Side-chain replacements in a minibinder against an archaeal GTP-binding protein

The target was a GTP-binding protein from Archaea, with this sequence: MMTIWESRNMTRYVKVALMGSGYAGKSTLIKLLTDGTQKLKVNYQPTAGMDCGTITLDSTTKVSLVEMGGQSHFEFMWADLMRGSKMVVLVTESNPKAVLKTRQLLHKYKDKFNGAQVIAIANKQDLPGSMKPESVQDLLGVPTYGMVAIDPKQRIHGYKLIVNSLKDMVRVAA

The starting binder had 63 residues in three helices: MTLKELVKKKLKEMKELNPELAEALEFVMAYQVQSSDEPEEEMKKFFRKLFKKVSKQVKKERQ

Predicted complex (target, then binder):
């Protein structure tokens, strides 16, 4: 029996949803940030097409990373699965076709974000012909950061992106 | 019925229809409950609607 259901009065969890096409690197990013080989206190529990993981911000706060299912037959649940998310991370390949498709997803679901902060990750920056993150940002209209999620050296960079974005949101709410 | 009891019941029903999906939903729903600030009655309403939708989709995919 999974014990995640038991009450944890001393720990606050912040939900972050990952959205993007099936080839964008969402599962890879979750594995990068929550893999047991990291020094971060993380918990990764792979699931069929809906990867989830936890990372630790500090002694009282953890982040729940939830993938919005990469296969199209899971799309019917995306609006429901975003419920309660404090941040949505749009993950895209950095070529023009993928970025425009990601923009379509953003527009399709933005009314379901319910005030969540939105950022984008321009993934696969190592590939030839990749757009600069600034160019991806111009097309998406949200803060956008470059990444190479398959590169283990990117782990600290990715962690800092999530943490820094959430800390800005928490400071405003306080 | 508590929120936990409702979710466990619905997941048990889903396991009979599609065990792999039930496993995935268990983790995702636990993460949603864990991170939710919403009143328990609103979360119950949400879960009832979600499981109804998922069950319909799963039955549609079976013969």
């Amino acid at each position: 029996m999974m014990t995640i259901w038991e009450s944890r009065n001393m720990t606050r969890y912040v939900k972050v949803a990952l959205m993007g096409s099936g080839y964008a690197g969402k599962s890879t990013l979750i594995k990068l940030l929550t893999d047991g080989t990291q020094k971060l206190k993380v918990n990764y529990q792979p699931t069929a097409g809906m990867d989830c993981g936890t990372i630790t911000l500090d002694s009282t706060t953890k982040v729940s990373l939830v993938e919005m299912g990469g296969q199209s037959h899971f799309e019917f649940m995306w609006a429901d699965l975003m419920r309660g998310s404090k941040m949505v991370v749009l993950v895209t390949e950095s070529n023009p076709k993928a970025v425009l498709k990601t923009r379509q997803l953003l527009h399709k679901y933005k009314d379901k974000f319910n005030g969540a902060q939105v950022i984008a990750i321009a993934n696969k920056q190592d590939l030839p012909g990749s757009m600069k993150p600034e160019s991806v940002q111009d097309l998406l209209g949200v803060p956008t950061y470059g990444m190479v999620a398959i590169d283990p050296k990117q782990r600290i960079h990715g962690y800092k992106l999530i943490v820094n974005s959430l800390k800005d949101m928490v400071r405003v709410a306080a | 019925m508590t929120l936990k009891e409702l979710v466990k019941k619905k997941l048990k029903e889903m396991k009979e229809l599609n065990p792999e999906l039930a496993e995935a939903l268990e983790f995702v729903m636990a993460y949603q409950v864990q991170s939710s600030d919403e009143p328990e009655e609103e979360m119950k309403k949400f879960f009832r609607k979600l499981f109804k939708k998922v069950s319909k989709q799963v039955k549609k995919e079976r013969q």

The target site had a hydrophobic center, including Met50, Cys52 and Val66, bordered by charged Lys15, Asp80 and Arg83 and aromatic Trp5, Tyr13, Phe74 and Phe76. All structures and binding changes described here were computed, not measured. Each mutant was made from and compared with the working design, the best sequence up to that point.

The first mutant changed binder tyrosine 31 to asparagine and lysine 53 to leucine. Tyr31, in the second helix, lay against target Cys52, Ser64 and Val66, while Lys53, in the third, touched target Phe76 and formed a salt bridge with Asp80. Predicted affinity following these replacements turned out much lower. No reliable bound structure emerged. Losing either the ring or the charge could have been responsible.

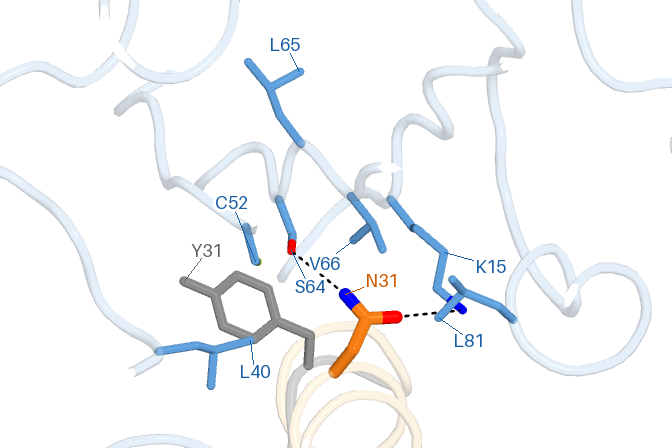
Binder tyrosine 31 (gray) to asparagine (orange), with target residues in blue, including Cys52, Ser64 and Val66. These views use one predicted model apiece and draw its polar contacts as dashes; the text goes by what most predictions agree on, which may be fewer bonds.

Two replacements in the binder's second helix came next: leucine 21 to serine and glutamine 34 to lysine. The original residues rested on target Phe74 and Tyr13, respectively. Compared with the working design, the pair produced much tighter predicted binding and was carried forward. Ser21 only grazed Phe74, and Lys34 stayed on Tyr13. The binder shifted, bringing its Glu20 and Ala24 onto target Phe74 and its Phe27 onto target Met50. This reseating may explain the gain, though neither replacement could be credited alone.

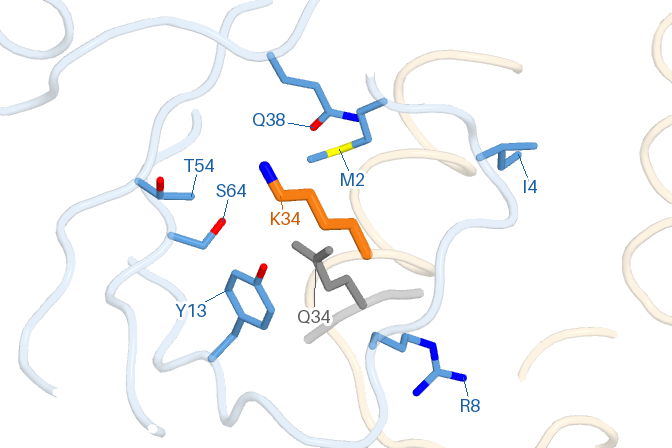
Binder glutamine 34 to lysine, with target Ile4, Arg8 and Tyr13.

Binder glutamate 42, a third-helix residue without a lasting target contact, was changed to aspartate. Modelled binding stayed about level, and Glu42 was retained. Asp42 merely brushed target Arg83, so shortening this peripheral acid probably mattered little.

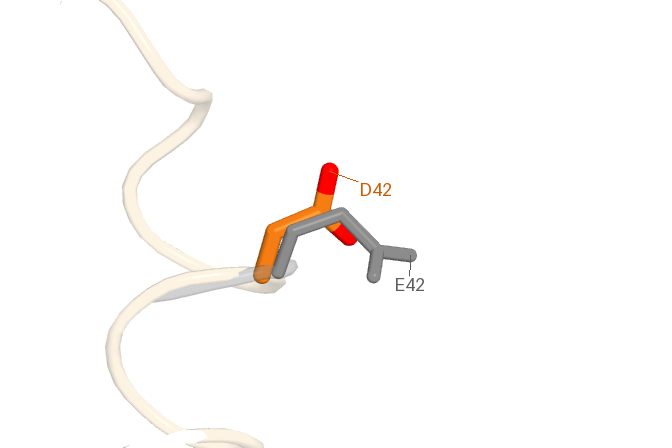
Binder glutamate 42 to aspartate, with no target residue near enough to show.

Another mutant changed binder alanine 30 to aspartate and tyrosine 31 to isoleucine. Ala30 touched target Ile4, while Tyr31 lay on target Lys15, Cys52 and Val66 and hydrogen-bonded to Ser64. Predicted affinity roughly held, and neither replacement was kept. Asp30 still met Ile4, and Ile31 preserved much of the packing without the hydrogen bonds, suggesting that hydrophobic bulk could do much of the tyrosine's work.

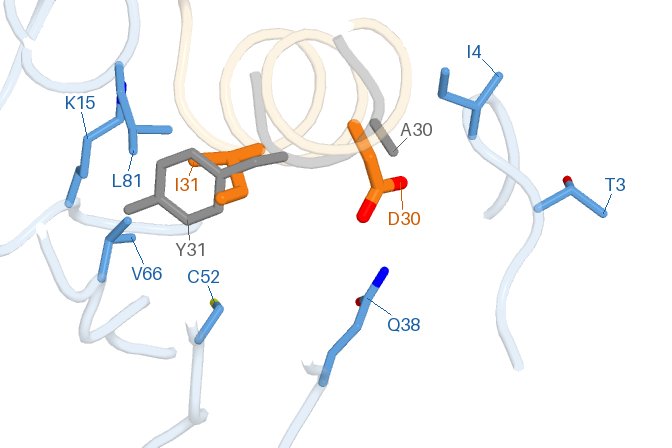
Binder tyrosine 31 to isoleucine and alanine 30 to aspartate, with target Ile4, Lys15, Cys52 and Val66.

Binder tyrosine 31 to lysine was then paired with lysine 53 to asparagine, altering the residues on target Val66 and Asp80, respectively. The variant was predicted to be a strongly affinity-reducing change. It could not be placed on the target with confidence. A charge facing hydrophobic surface and a missing salt bridge were both plausible causes.

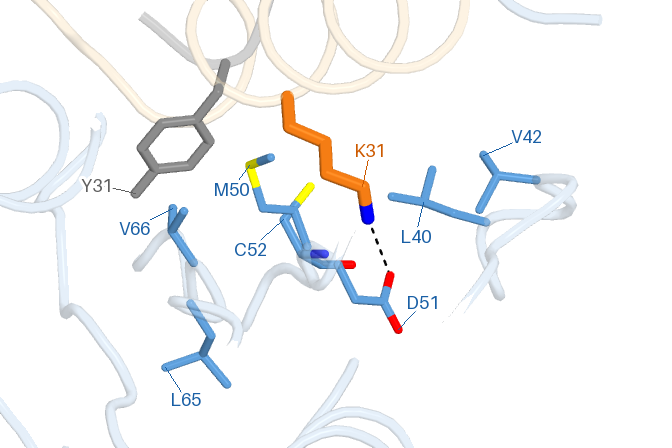
Binder tyrosine 31 to lysine, with target Met50, Cys52 and Val66.

The next mutant changed binder glutamate 23, which skimmed target Tyr44, to asparagine, and tyrosine 31, on the target's central strands, to proline. Computed affinity turned out far lower. Asn23 met target Gln45, but Pro31 scarcely reached the target, and binder Gln32 lost hydrogen bonds to the backbone of target Asp80 and Leu81. Proline, which lacks a backbone amide hydrogen, may have distorted the helix.

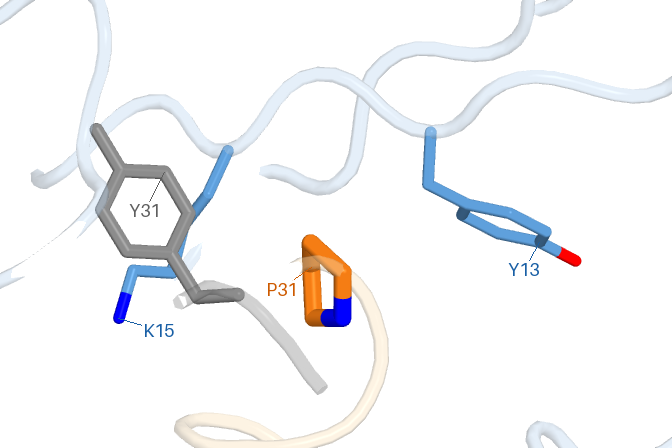
Binder tyrosine 31 to proline, with the earlier binder superimposed on the new pose, near target Tyr13 and Lys15.

Binder glutamate 20 to aspartate was combined with lysine 53 to arginine. Glu20 had rested on target Phe74, and Lys53 on target Phe76 and Asp80. Against the working design, these replacements produced much looser predicted binding. Asp20 made no lasting contact, and Arg53 kept the salt bridge but left Phe76. Both charges were conserved, which pointed to side-chain length or shape at one or both positions.

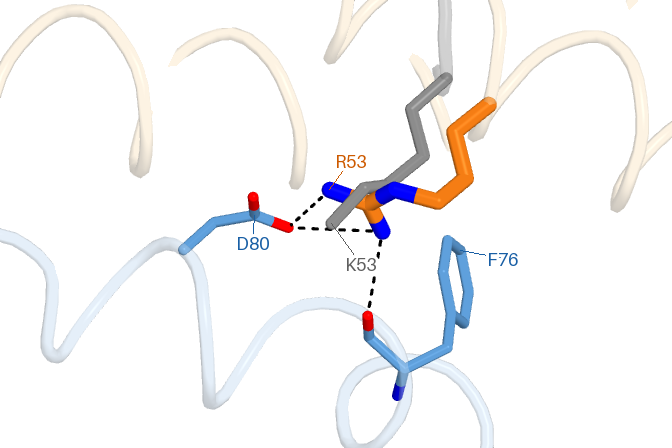
Binder lysine 53 to arginine, with target Phe76 and Asp80.

Binder leucine 3, on target Trp5, and binder glutamate 20, on target Phe74, were each changed to valine. Given these replacements, modelled binding dropped. Val20 still touched Phe74 and added target Thr47, whereas Val3, in the first helix, no longer reached Trp5. That lost contact was a possible cause, although it was not tested separately.

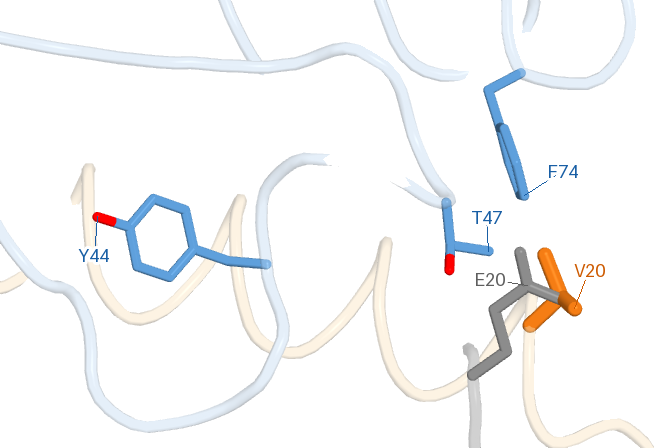
Binder glutamate 20 to valine, with target Tyr44, Thr47 and Phe74.

At the end of the binder's second helix, serine 35, which lay against target Tyr13 and Lys15, was changed to threonine. As a result, predicted affinity increased greatly, and this mutant became the working design. Thr35 kept both contacts and hydrogen-bonded to Lys15, while binder Gln32 gained a hydrogen bond to the backbone of target Arg83. The added methyl group may have improved packing and oriented the hydroxyl, outweighing contacts lost elsewhere.

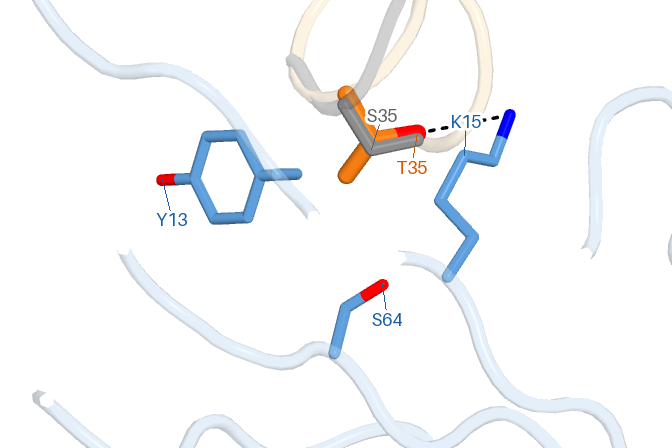
Binder serine 35 to threonine, with target Tyr13, Lys15 and Ser64.

Binder lysine 4 to arginine and glutamate 26 to lysine altered residues that touched target Trp5 and Val42, respectively. This was a roughly affinity-neutral change in the model and was not adopted. Neither new side chain stayed against the target, suggesting that the original contacts contributed little.

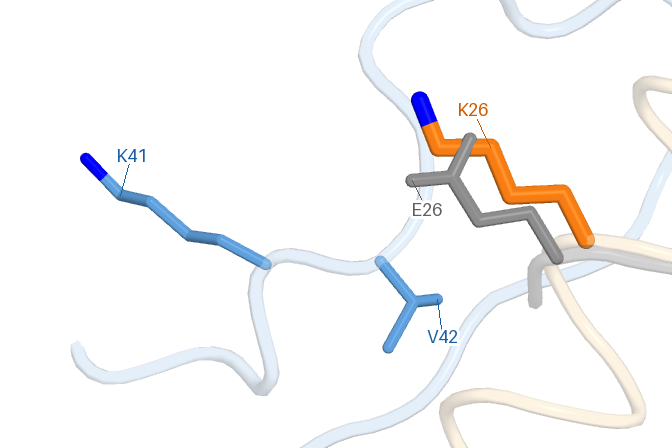
Binder glutamate 26 to lysine, with target Lys41 and Val42.

Binder phenylalanine 27 was changed to tyrosine. Its ring, midway along the second helix, sat among target Leu40, Val42, Met50, Cys52, Val66 and Leu81. Predicted affinity following the replacement turned out much lower. Tyr27 retained only Met50. The hydrophobic pocket probably could not accommodate a hydroxyl, which needs both room and a hydrogen-bonding partner when buried.

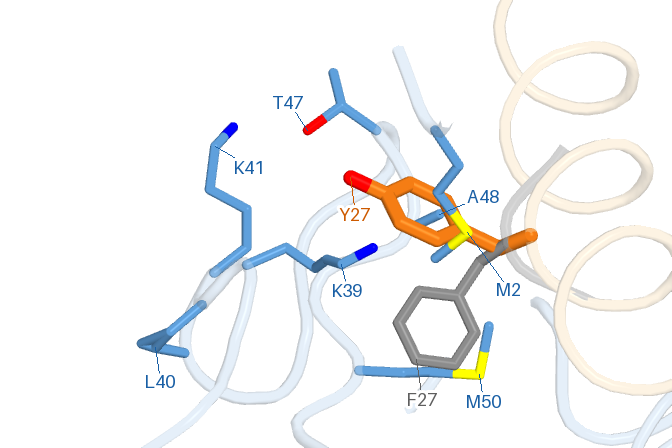
Binder phenylalanine 27 to tyrosine, with target Leu40, Thr47 and Met50.

Binder tyrosine 31 to proline was then made alone. Tyr31 now touched target Leu40 as well as Lys15, Cys52, Ser64 and Val66. Compared with the working design, the replacement produced far looser computed binding. Pro31 held no stable contact, and the binder moved, lifting its Leu3 and Val7 off target Trp5. Proline thus sufficed for a large loss, probably through both missing bulk and a disturbed helix.

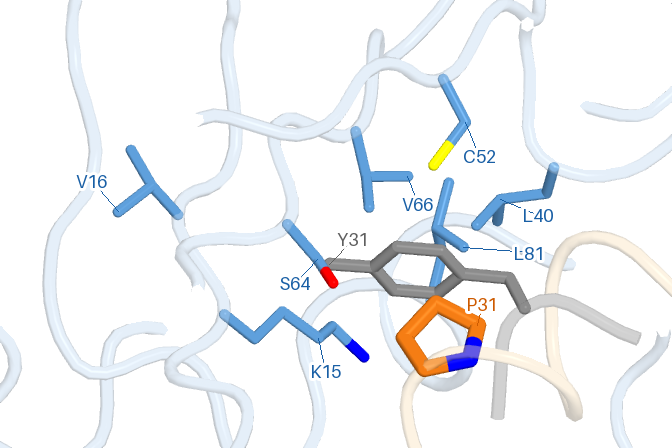
Binder tyrosine 31 to proline, with target Lys15, Leu40, Cys52, Ser64 and Val66.

Binder valine 28 to phenylalanine was paired with valine 33 to tryptophan. Val28 sat against target Met50, Met77, Asp80 and Leu81, and Val33 against target Ile4 and Trp5. As a result of the pair, predicted affinity decreased sharply. Phe28 additionally reached target Met68 and Trp33 lay on target Trp5 and Arg8, but binder Phe27 and Gln32 lost their hold on target Leu81. One or both larger rings may have displaced well-fitted neighbors.

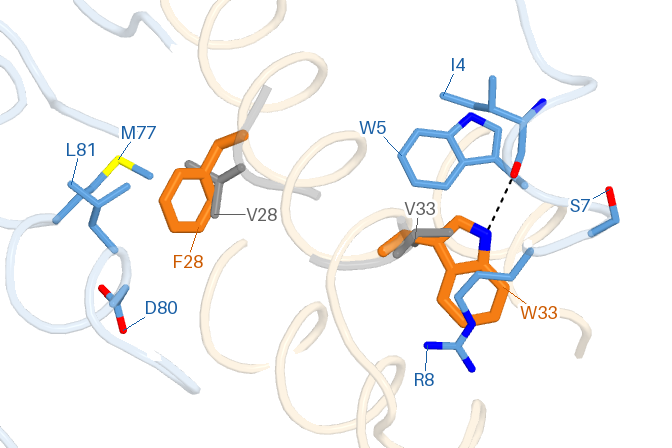
Binder valine 28 to phenylalanine and valine 33 to tryptophan, with target Trp5, Arg8, Met77 and Leu81.

The next mutant changed binder glutamate 38 to glutamine and leucine 50 to asparagine. Glu38, in a loop, formed a salt bridge with target Arg83, and Leu50, in the third helix, leaned on target Asp80. Modelled binding dropped steeply. No dependable complex was obtained, leaving the lost charge pair and reduced hydrophobic packing as possible explanations.

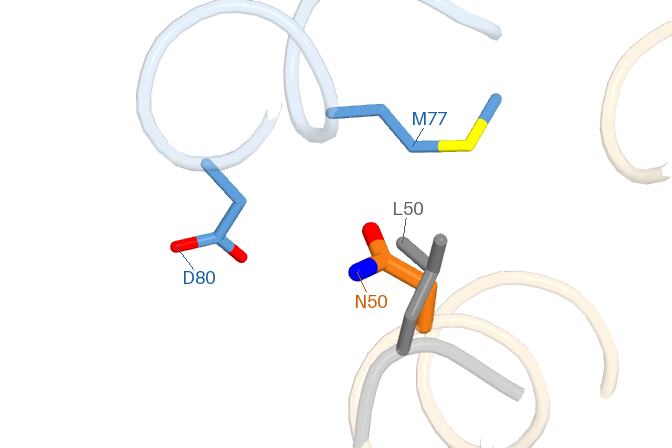
Binder leucine 50 to asparagine, with target Met77 and Asp80.

In the binder's third helix, phenylalanine 46, which lay across target Asp80 and Arg83, was changed to arginine. This was a strongly affinity-reducing change in the prediction. Arg46 lost the Asp80 contact and placed its positive charge beside Arg83, so repulsion probably compounded the loss of the ring.

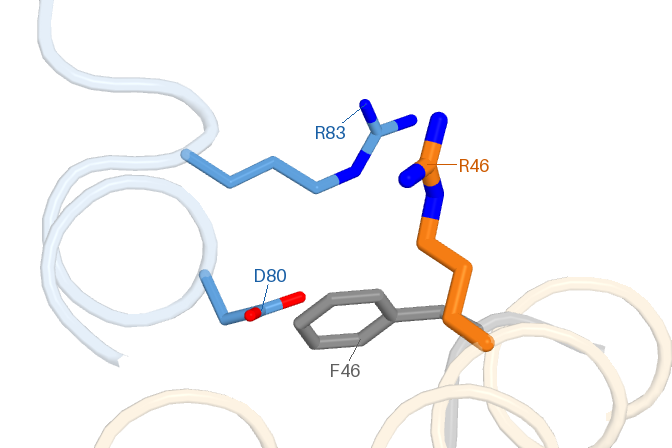
Binder phenylalanine 46 to arginine, with target Asp80 and Arg83.

Binder leucine 3 to tyrosine and phenylalanine 27 to methionine altered the residues on target Trp5 and in the hydrophobic pocket, respectively. Expected affinity turned out lower. Tyr3 remained on Trp5, but Met27 touched only target Leu40 and Lys41. The vacated pocket seemed the likelier cause, as with Tyr27, though Tyr3 could have contributed.

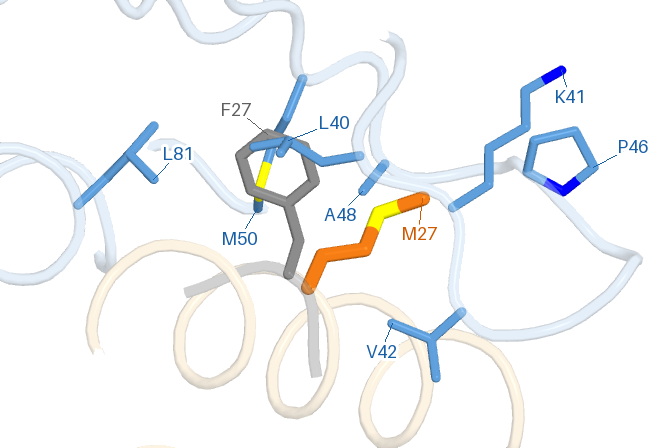
Binder phenylalanine 27 to methionine, with target Leu40, Lys41, Met50 and Leu81.

Binder glutamate 20, still against target Phe74, was changed to tyrosine. The replacement produced predicted binding about equivalent to that of the working design and was not kept. Tyr20 touched target His73 as well as Phe74. This edge of the site apparently tolerated a ring without rewarding it.

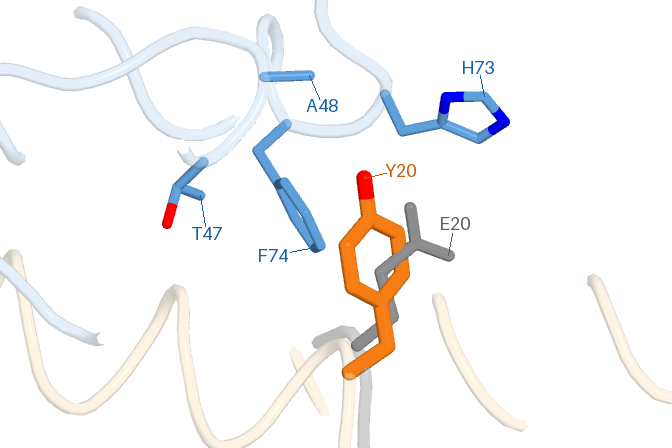
Binder glutamate 20 to tyrosine, with target His73 and Phe74.

Binder leucine 50, beside target Asp80, was changed to valine. Given this replacement, computed binding dropped. Val50 still met Asp80, but binder Lys53 lost a hydrogen bond to the backbone of target Phe76, and binder Val33 and Lys34 left target Ile4. Valine, shorter and less suited to helices, may have altered how the binder sat.

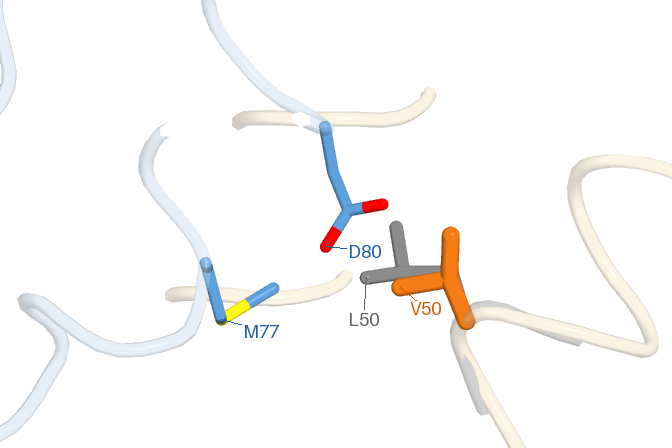
Binder leucine 50 to valine, with target Met77 and Asp80.

The best design overall carried leucine 21 to serine, glutamine 34 to lysine and serine 35 to threonine. It was predicted to bind far better than the start, with a confidently modelled interface. Its sequence was: MTLKELVKKKLKEMKELNPESAEALEFVMAYQVKTSDEPEEEMKKFFRKLFKKVSKQVKKERQ

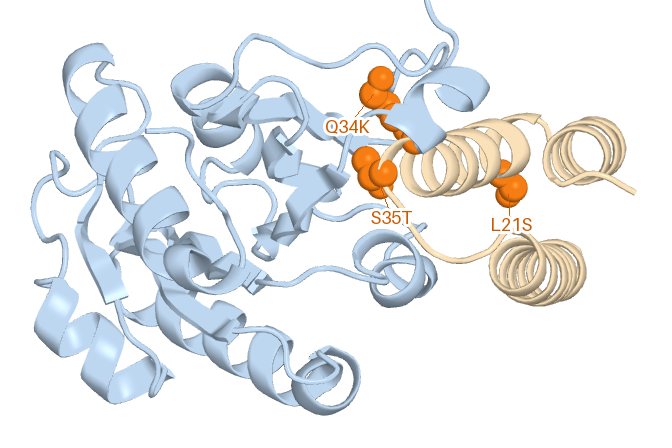
The final complex, with the target pale blue, the binder pale orange, and binder Ser21, Lys34 and Thr35 as orange spheres.

Against this target, the predictions favored a binder whose second helix covered the hydrophobic center with phenylalanine at 27, compact valine at 28 and a bulky, largely nonpolar residue at 31. Beside these, binder Gln32 supplied hydrogen bonds to the target backbone, and threonine was preferred to serine at 35, next to target Lys15. Binder Ser21 and Lys34 were favored as a pair. Around target Phe76, Asp80 and Arg83, the best arrangement kept binder Phe46 and Leu50 for packing and Glu38 and Lys53 for salt bridges, although neither bridge was tested alone.

The predictions argued against tyrosine at binder position 27, proline at 31, arginine at 46 and valine at 50. Less directly, paired replacements counted against methionine at 27, asparagine or lysine at 31, large rings at 28 and 33 together, and side chains at 3 or 20 too short to reach target Trp5 or Phe74.